Biochemist: The target is a bacterial acylphosphatase: MSSPKSHTSLLLRISGRVQGVGFRYTMRTIANQTGITGWVRNLPDGAVEALIQGDDAALAAMKAWCREGPAFARVDQVQETLRTGEAAHESFAIRG

The starting binder is a nanobody, numbered sequentially along its chain: EVQLVESGGGLVQAGGSLRLSCVASGIILRRSVTAWYRQPPGNERDWVATIINKRAFYADSVKGRFTVSRDNAKNTLYLQMNSLEPEDTATYYCWDFGRIIWGQGTLVTVSS

Folding the sequences together gives this model.
């Protein structure tokens, strides 16, 4: 059962050894190929934070990939928060 | 050791069809994000199609003509290419996003 909403937005907080391993760049590549919009950034505490918007199937697949990460990542946790009413982004950007 | 091996390339006339295979070892394709890319002669590699879970995504230039699929029992990714055009001439590669690895490629030549 997928959500009927076309504007699903999820905020992800990805913790572990996840910076300096190509996480943000790989996420953008997958997003661009799948129609996911939003942004991703490194946090000062070492985590990666991302807002992802798209259809439910694309978001589910992105979340599944994030639990594995790129080859040299160690992903300890992926926390997700649903965002309702979030403005639609037109692209997927790396914000730092 | 992770390996991706492409096959199925060859010479085909414009308008024809061809099916490429990418056999994986050392990874489970059902659990990964994998894609087809192609490198036309003298050009950079271009994205063709990606399969994530059970959903497929395509570059605009191949939509409606190419279909990516996966056979989980054979751990094999396929690219069915129909209505081939000379512009589709390229070496085709499969790619795994989790392991950051390419296959060796398989050459497709489309003649007019």
């Amino acid at each position: 059962m997928s959500s009927p909403k076309s504007h699903t937005s999820l905020l992800l907080r990805i913790s572990g050894r996840v910076q300096g391993v190509g996480f943000r760049y790989t996420m953008r590549t997958i997003a661009n190929q799948t129609g996911i919009t939003g942004w991703v950034r490194n946090l000062p505490d070492g985590a990666v934070e991302a807002l992802i918007q798209g259809d439910d199937a694309a978001l589910a697949a992105m979340k599944a990939w994030c639990r594995e990460g790129p080859a040299f990542a160690r992903v300890d946790q992926v926390q997700e928060t649903l965002r309702t009413g979030e403005a639609a982004h037109e692209s997927f950007a790396i914000r730092g | 050791e992770v390996q991706l091996v492409e096959s199925g390339g060859g010479l085909v006339q414009a308008g024809g069809s061809l099916r490429l295979s990418c056999v994986a070892s050392g990874i489970i394709l059902r659990r990964s994000v994998t894609a087809w890319y192609r490198q036309p002669p003298g050009n950079e590699r271009d994205w063709v199609a990606t399969i994530i879970n059970k959903r497929a995504f395509y570059a605009d230039s191949v939509k409606g003509r190419f279909t990516v699929s996966r056979d989980n029992a054979k751990n094999t990714l396929y690219l069915q290419m129909n209505s081939l055009e000379p512009e589709d001439t390229a070496t085709y590669y499969c790619w795994d996003f989790g392991r950051i690895i390419w296959g060796q490629g398989t050459l497709v030549t489309v003649s007019s």

Where do they meet?

Structural biologist: Mainly on a helical surface that includes target T26, T29, I30, Q33, T34, A57, A61 and W65, beside a loop carrying A71. All three of the binder's CDR loops reach the site, and its framework residues Y37 and W47 hydrogen-bond to target Q33. The structures, and each mutation's effect on binding, are computed rather than measured.

Biochemist: What does F57W do in the binder's CDR2?

Structural biologist: F57 rests against target T34. The mutation is predicted to strengthen binding and is kept. Tryptophan also reaches target A58 and A61, so its larger ring probably buries more surface, although binder R55 loses contact with target A57.

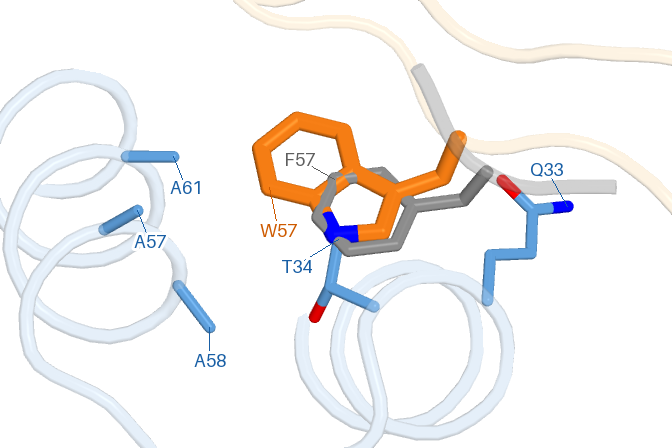
F57W, with the old side chain gray, the new one orange, and target residues including T34, A58 and A61 blue. These views use one predicted model apiece and draw its polar contacts as dashes; a bond that most other predictions lack is treated as absent in the text.

Biochemist: What about W57Q together with G98W in CDR3?

Structural biologist: W57 covers target T34, A58 and A61, while G98 makes a backbone-to-backbone hydrogen bond with target A71. This candidate comes out far behind in the prediction. It has no reliable placement, and either the lost ring or the added bulk could be responsible.

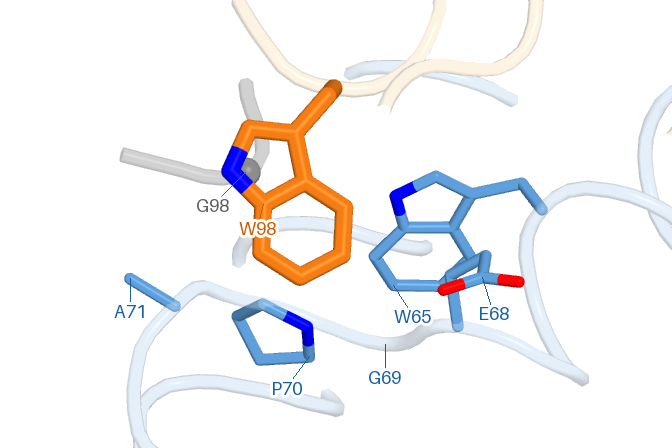
G98W beside target W65, E68 and A71.

Biochemist: And I52V with I100M?

Structural biologist: I52 touches target A61; I100 has no consistent partner. The pair is far superior by the score and becomes the best design so far. V52 still meets A61, while M100 reaches target P70 and A71, perhaps thanks to its longer, flexible chain. Binder R55 regains target A57, and W57 adds contact with target Q33 and a hydrogen bond to the T34 backbone. This candidate alone cannot apportion the credit.

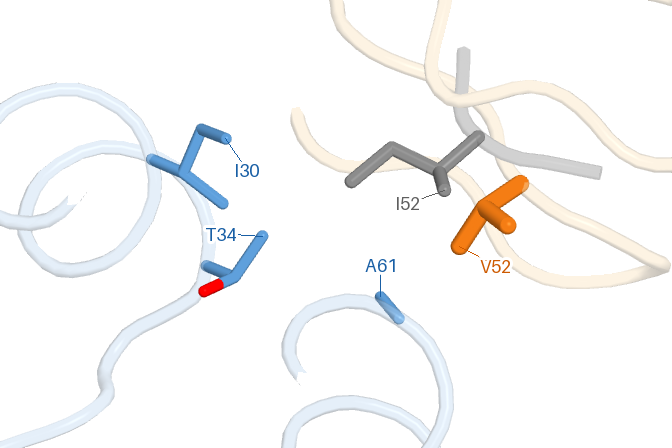
I52V near target I30, T34 and A61.

Biochemist: How does W57Y fare?

Structural biologist: W57 now spans target Q33, T34, A57, A58 and A61. Tyrosine is predicted to weaken binding greatly. It retains Q33 and T34 but loses the alanines and the backbone hydrogen bond, suggesting that the indole's breadth and NH both matter.

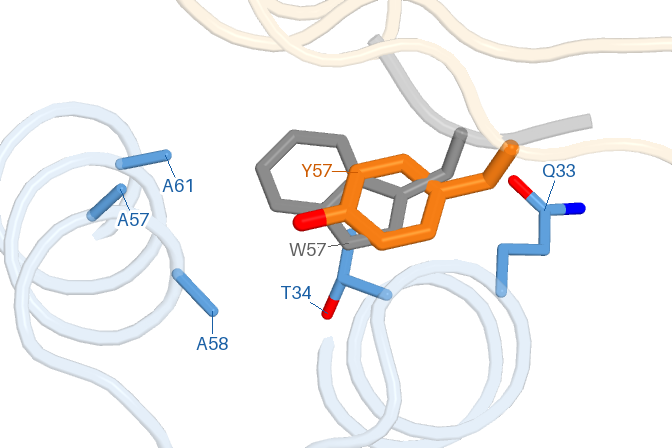
W57Y with target Q33, T34, A57, A58 and A61.

Biochemist: Suppose T50Q is combined with W57S?

Structural biologist: T50 hydrogen-bonds to target Q33, and W57 covers that same patch. The candidate is far inferior by the score. No dependable binding arrangement emerges; losing tryptophan is a plausible cause, though T50Q may contribute.

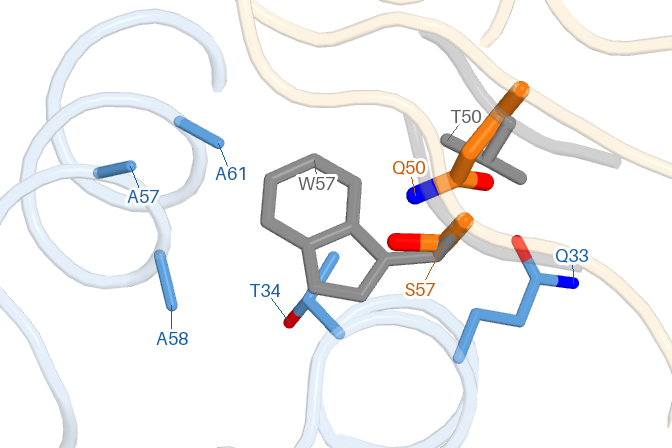
T50Q and W57S overlaid on the earlier pose, near target Q33, T34 and A58.

Biochemist: What happens with R99K and M100Y?

Structural biologist: R99 only grazes target A71, while M100 lies against P70 and A71. The pair comes out behind in the prediction. K99 forms a salt bridge with target E68, and Y100 touches target P70 and hydrogen-bonds to T26. These new polar contacts may not repay the cost of shedding water and losing the packing against A71.

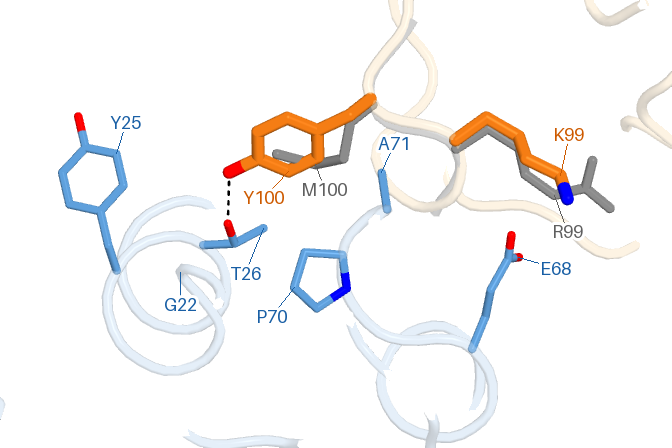
R99K and M100Y among target T26, E68, P70 and A71.

Biochemist: And V33W, in CDR1?

Structural biologist: Binder V33 sits against target W65. This mutation is predicted to weaken binding sharply. The binder's position becomes uncertain, possibly because there is no room for so large a ring.

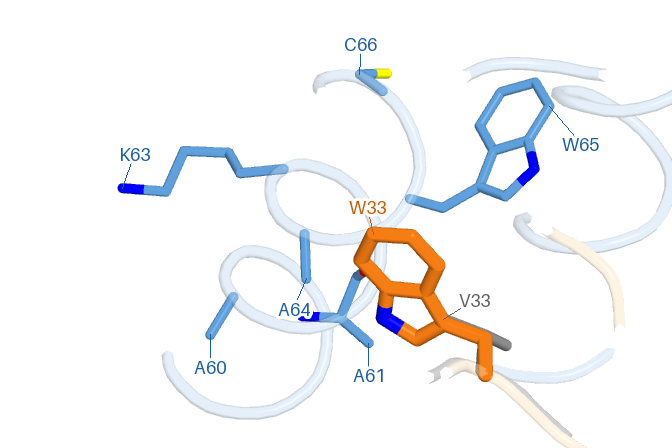
V33W superimposed on the earlier pose, near target A61, A64 and W65.

Biochemist: What does M100I do?

Structural biologist: It restores the original residue where methionine contacts target P70 and A71. By the score, it is far inferior to the best design so far. Isoleucine merely brushes A71, which supports a real role for methionine's reach in the earlier paired gain.

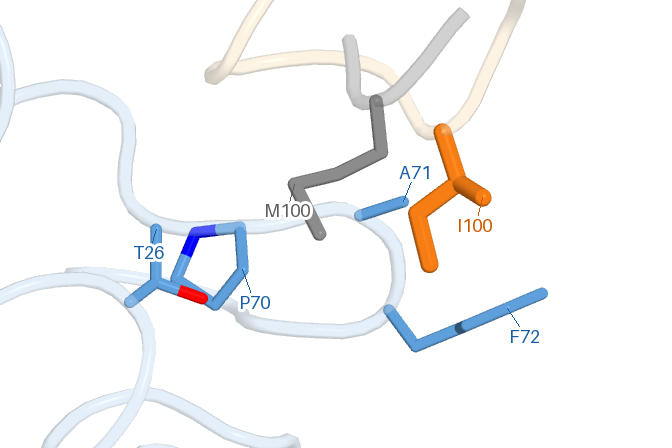
M100I beside target P70, A71 and F72.

Biochemist: How about V52S?

Structural biologist: V52 leans on target A61. Serine falls far behind in the prediction, with no convincing docked structure. A small polar side chain probably cannot replace the nonpolar contact that valine and isoleucine both provide.

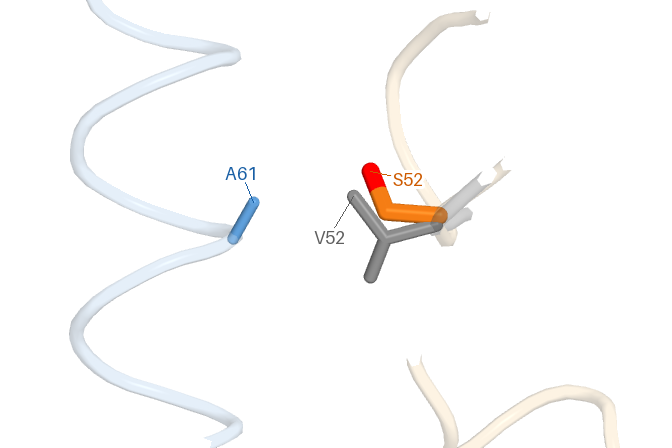
V52S placed on the earlier pose, beside target A61.

Biochemist: And V33L?

Structural biologist: Binder V33's partner is target W65. The prediction is essentially level, so valine stays. Leucine touches target I30 as well, without evident benefit. The position seems to tolerate a little extra size, though not tryptophan's.

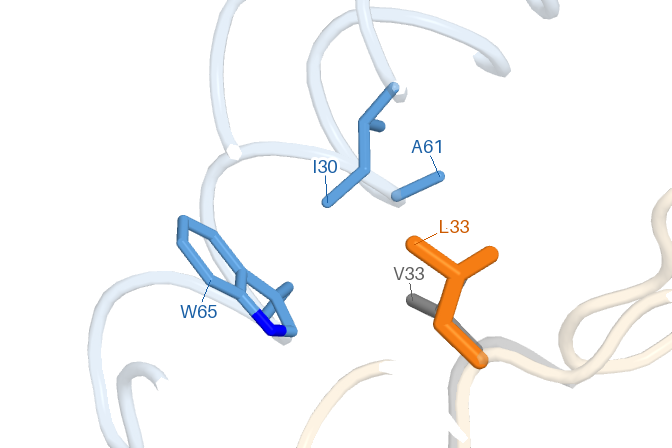
V33L with target I30, A61 and W65.

Biochemist: What follows from F97M in CDR3?

Structural biologist: F97 nestles against target T29 and I30 and has a backbone hydrogen bond with W65. Methionine is predicted to weaken binding greatly. The complex cannot be modelled with confidence; perhaps a flexible chain cannot substitute for the flat, rigid ring.

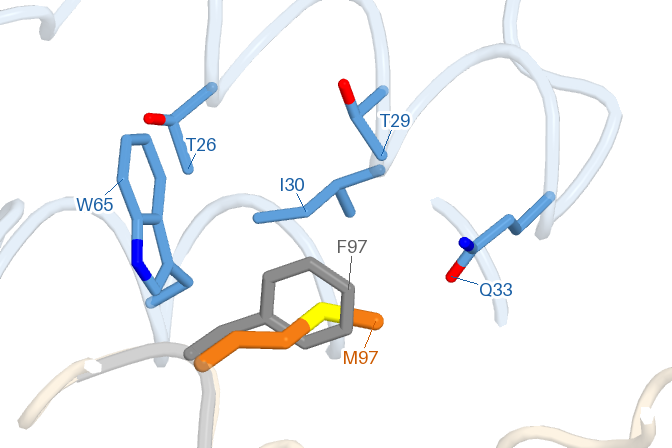
F97M near target T29, I30 and W65.

Biochemist: What about G98I?

Structural biologist: G98 offers just its backbone hydrogen bond to target A71. Isoleucine comes out far ahead in the prediction and is carried forward. It preserves that bond and adds packing against target E68. It may fill spare space and stiffen the loop. The earlier tryptophan here came with W57Q, so it sets no clear size limit.

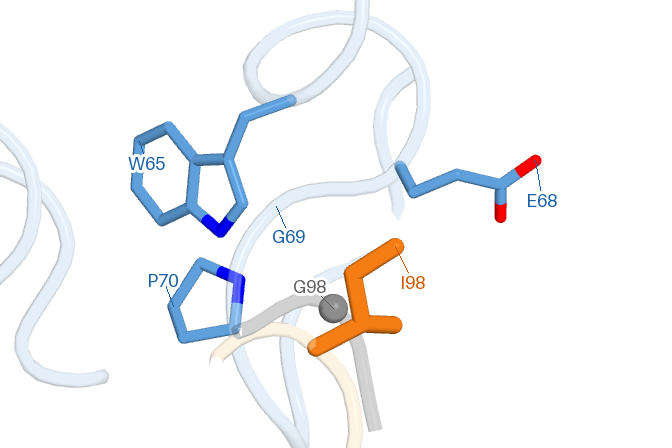
G98I beside target W65, E68, G69 and P70.

Biochemist: And F97Y with R99F?

Structural biologist: F97 now contacts target T26, T29, I30 and Q33, keeping its bond with W65; R99 skims target A71. This candidate is inferior by the score. Y97 exchanges packing against Q33 for a hydrogen bond, and F99 still hardly reaches A71. Burying a hydroxyl or exposing a nonpolar ring could be costly, but their effects cannot be separated.

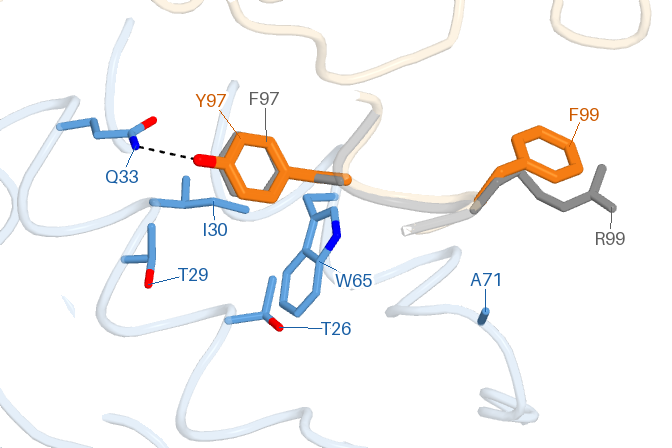
F97Y and R99F with target I30, Q33, W65 and A71.

Biochemist: What does R55E do?

Structural biologist: Binder R55 rests on target A57. The charge reversal is predicted to weaken binding severely. Glutamate finds no stable partner. Its shorter reach or negative charge may matter, but the lost contact alone hardly explains so large an effect.

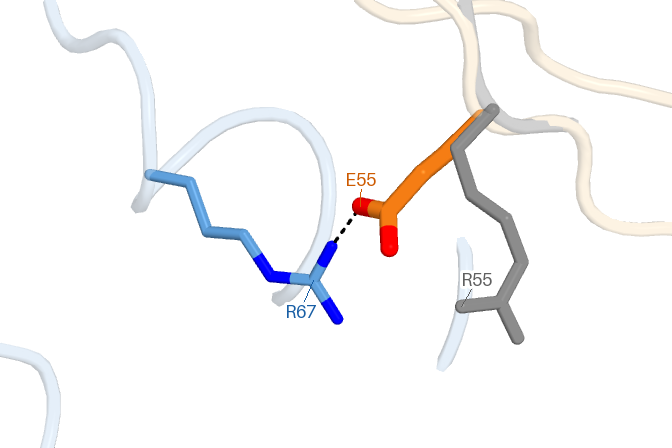
R55E and target R67, with the old binder laid onto the new pose.

Biochemist: And F97W?

Structural biologist: F97 occupies the patch formed by target T26, T29, I30 and Q33. Tryptophan is far inferior by the score. The binder adopts a different pose, with W97 against target I30, T34 and A61, suggesting that the larger ring does not fit the original spot.

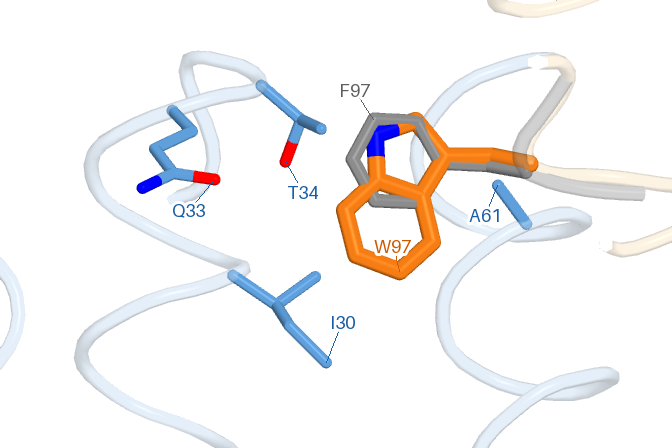
F97W near target I30, T34 and A61, with the old binder laid onto the new pose.

Biochemist: How does R55F with W57Q fare?

Structural biologist: R55 meets target A57, while W57 bridges target Q33, T34 and the nearby alanines. The pair comes out far behind in the prediction, without a trustworthy pose. That fits the other replacements of W57, although R55F's share is unknown.

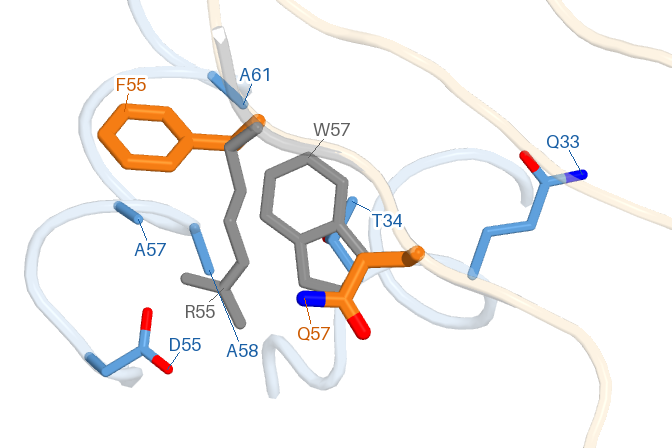
R55F and W57Q overlaid on the earlier pose, near target T34, D55, A57 and A58.

Biochemist: Which design is best overall?

Structural biologist: The one carrying I52V, F57W, G98I and I100M, far superior to the start by the score and with a confidently predicted interface: EVQLVESGGGLVQAGGSLRLSCVASGIILRRSVTAWYRQPPGNERDWVATIVNKRAWYADSVKGRFTVSRDNAKNTLYLQMNSLEPEDTATYYCWDFIRMIWGQGTLVTVSS

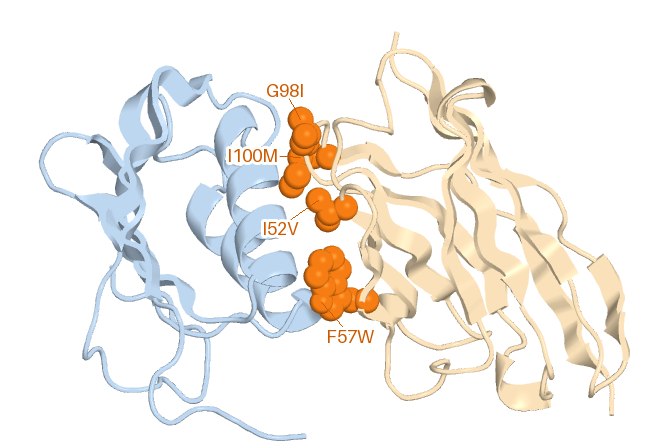
The final complex, with the target pale blue, the binder pale orange and the mutated side chains as orange spheres.

Biochemist: So what does this target want from a binder?

Structural biologist: The predictions favor closely fitted, largely nonpolar side chains. On the helices, that means binder W57 across target T34 and the alanines, and binder F97 against target T29 and I30. At the target's loop, they favor binder I98 beside E68, with its backbone bonded to A71, and binder M100 against P70 and A71.

Around these, they favor modest aliphatic residues at binder positions 33 and 52, and arginine over glutamate at 55. Binder Y37, W47 and T50 retain hydrogen bonds to target Q33, though none is tested alone. The predictions argue against shrinking binder position 57, putting serine at 52 or tryptophan at 33, and replacing F97 or M100. An added hydrogen bond or salt bridge does not by itself guarantee stronger predicted binding.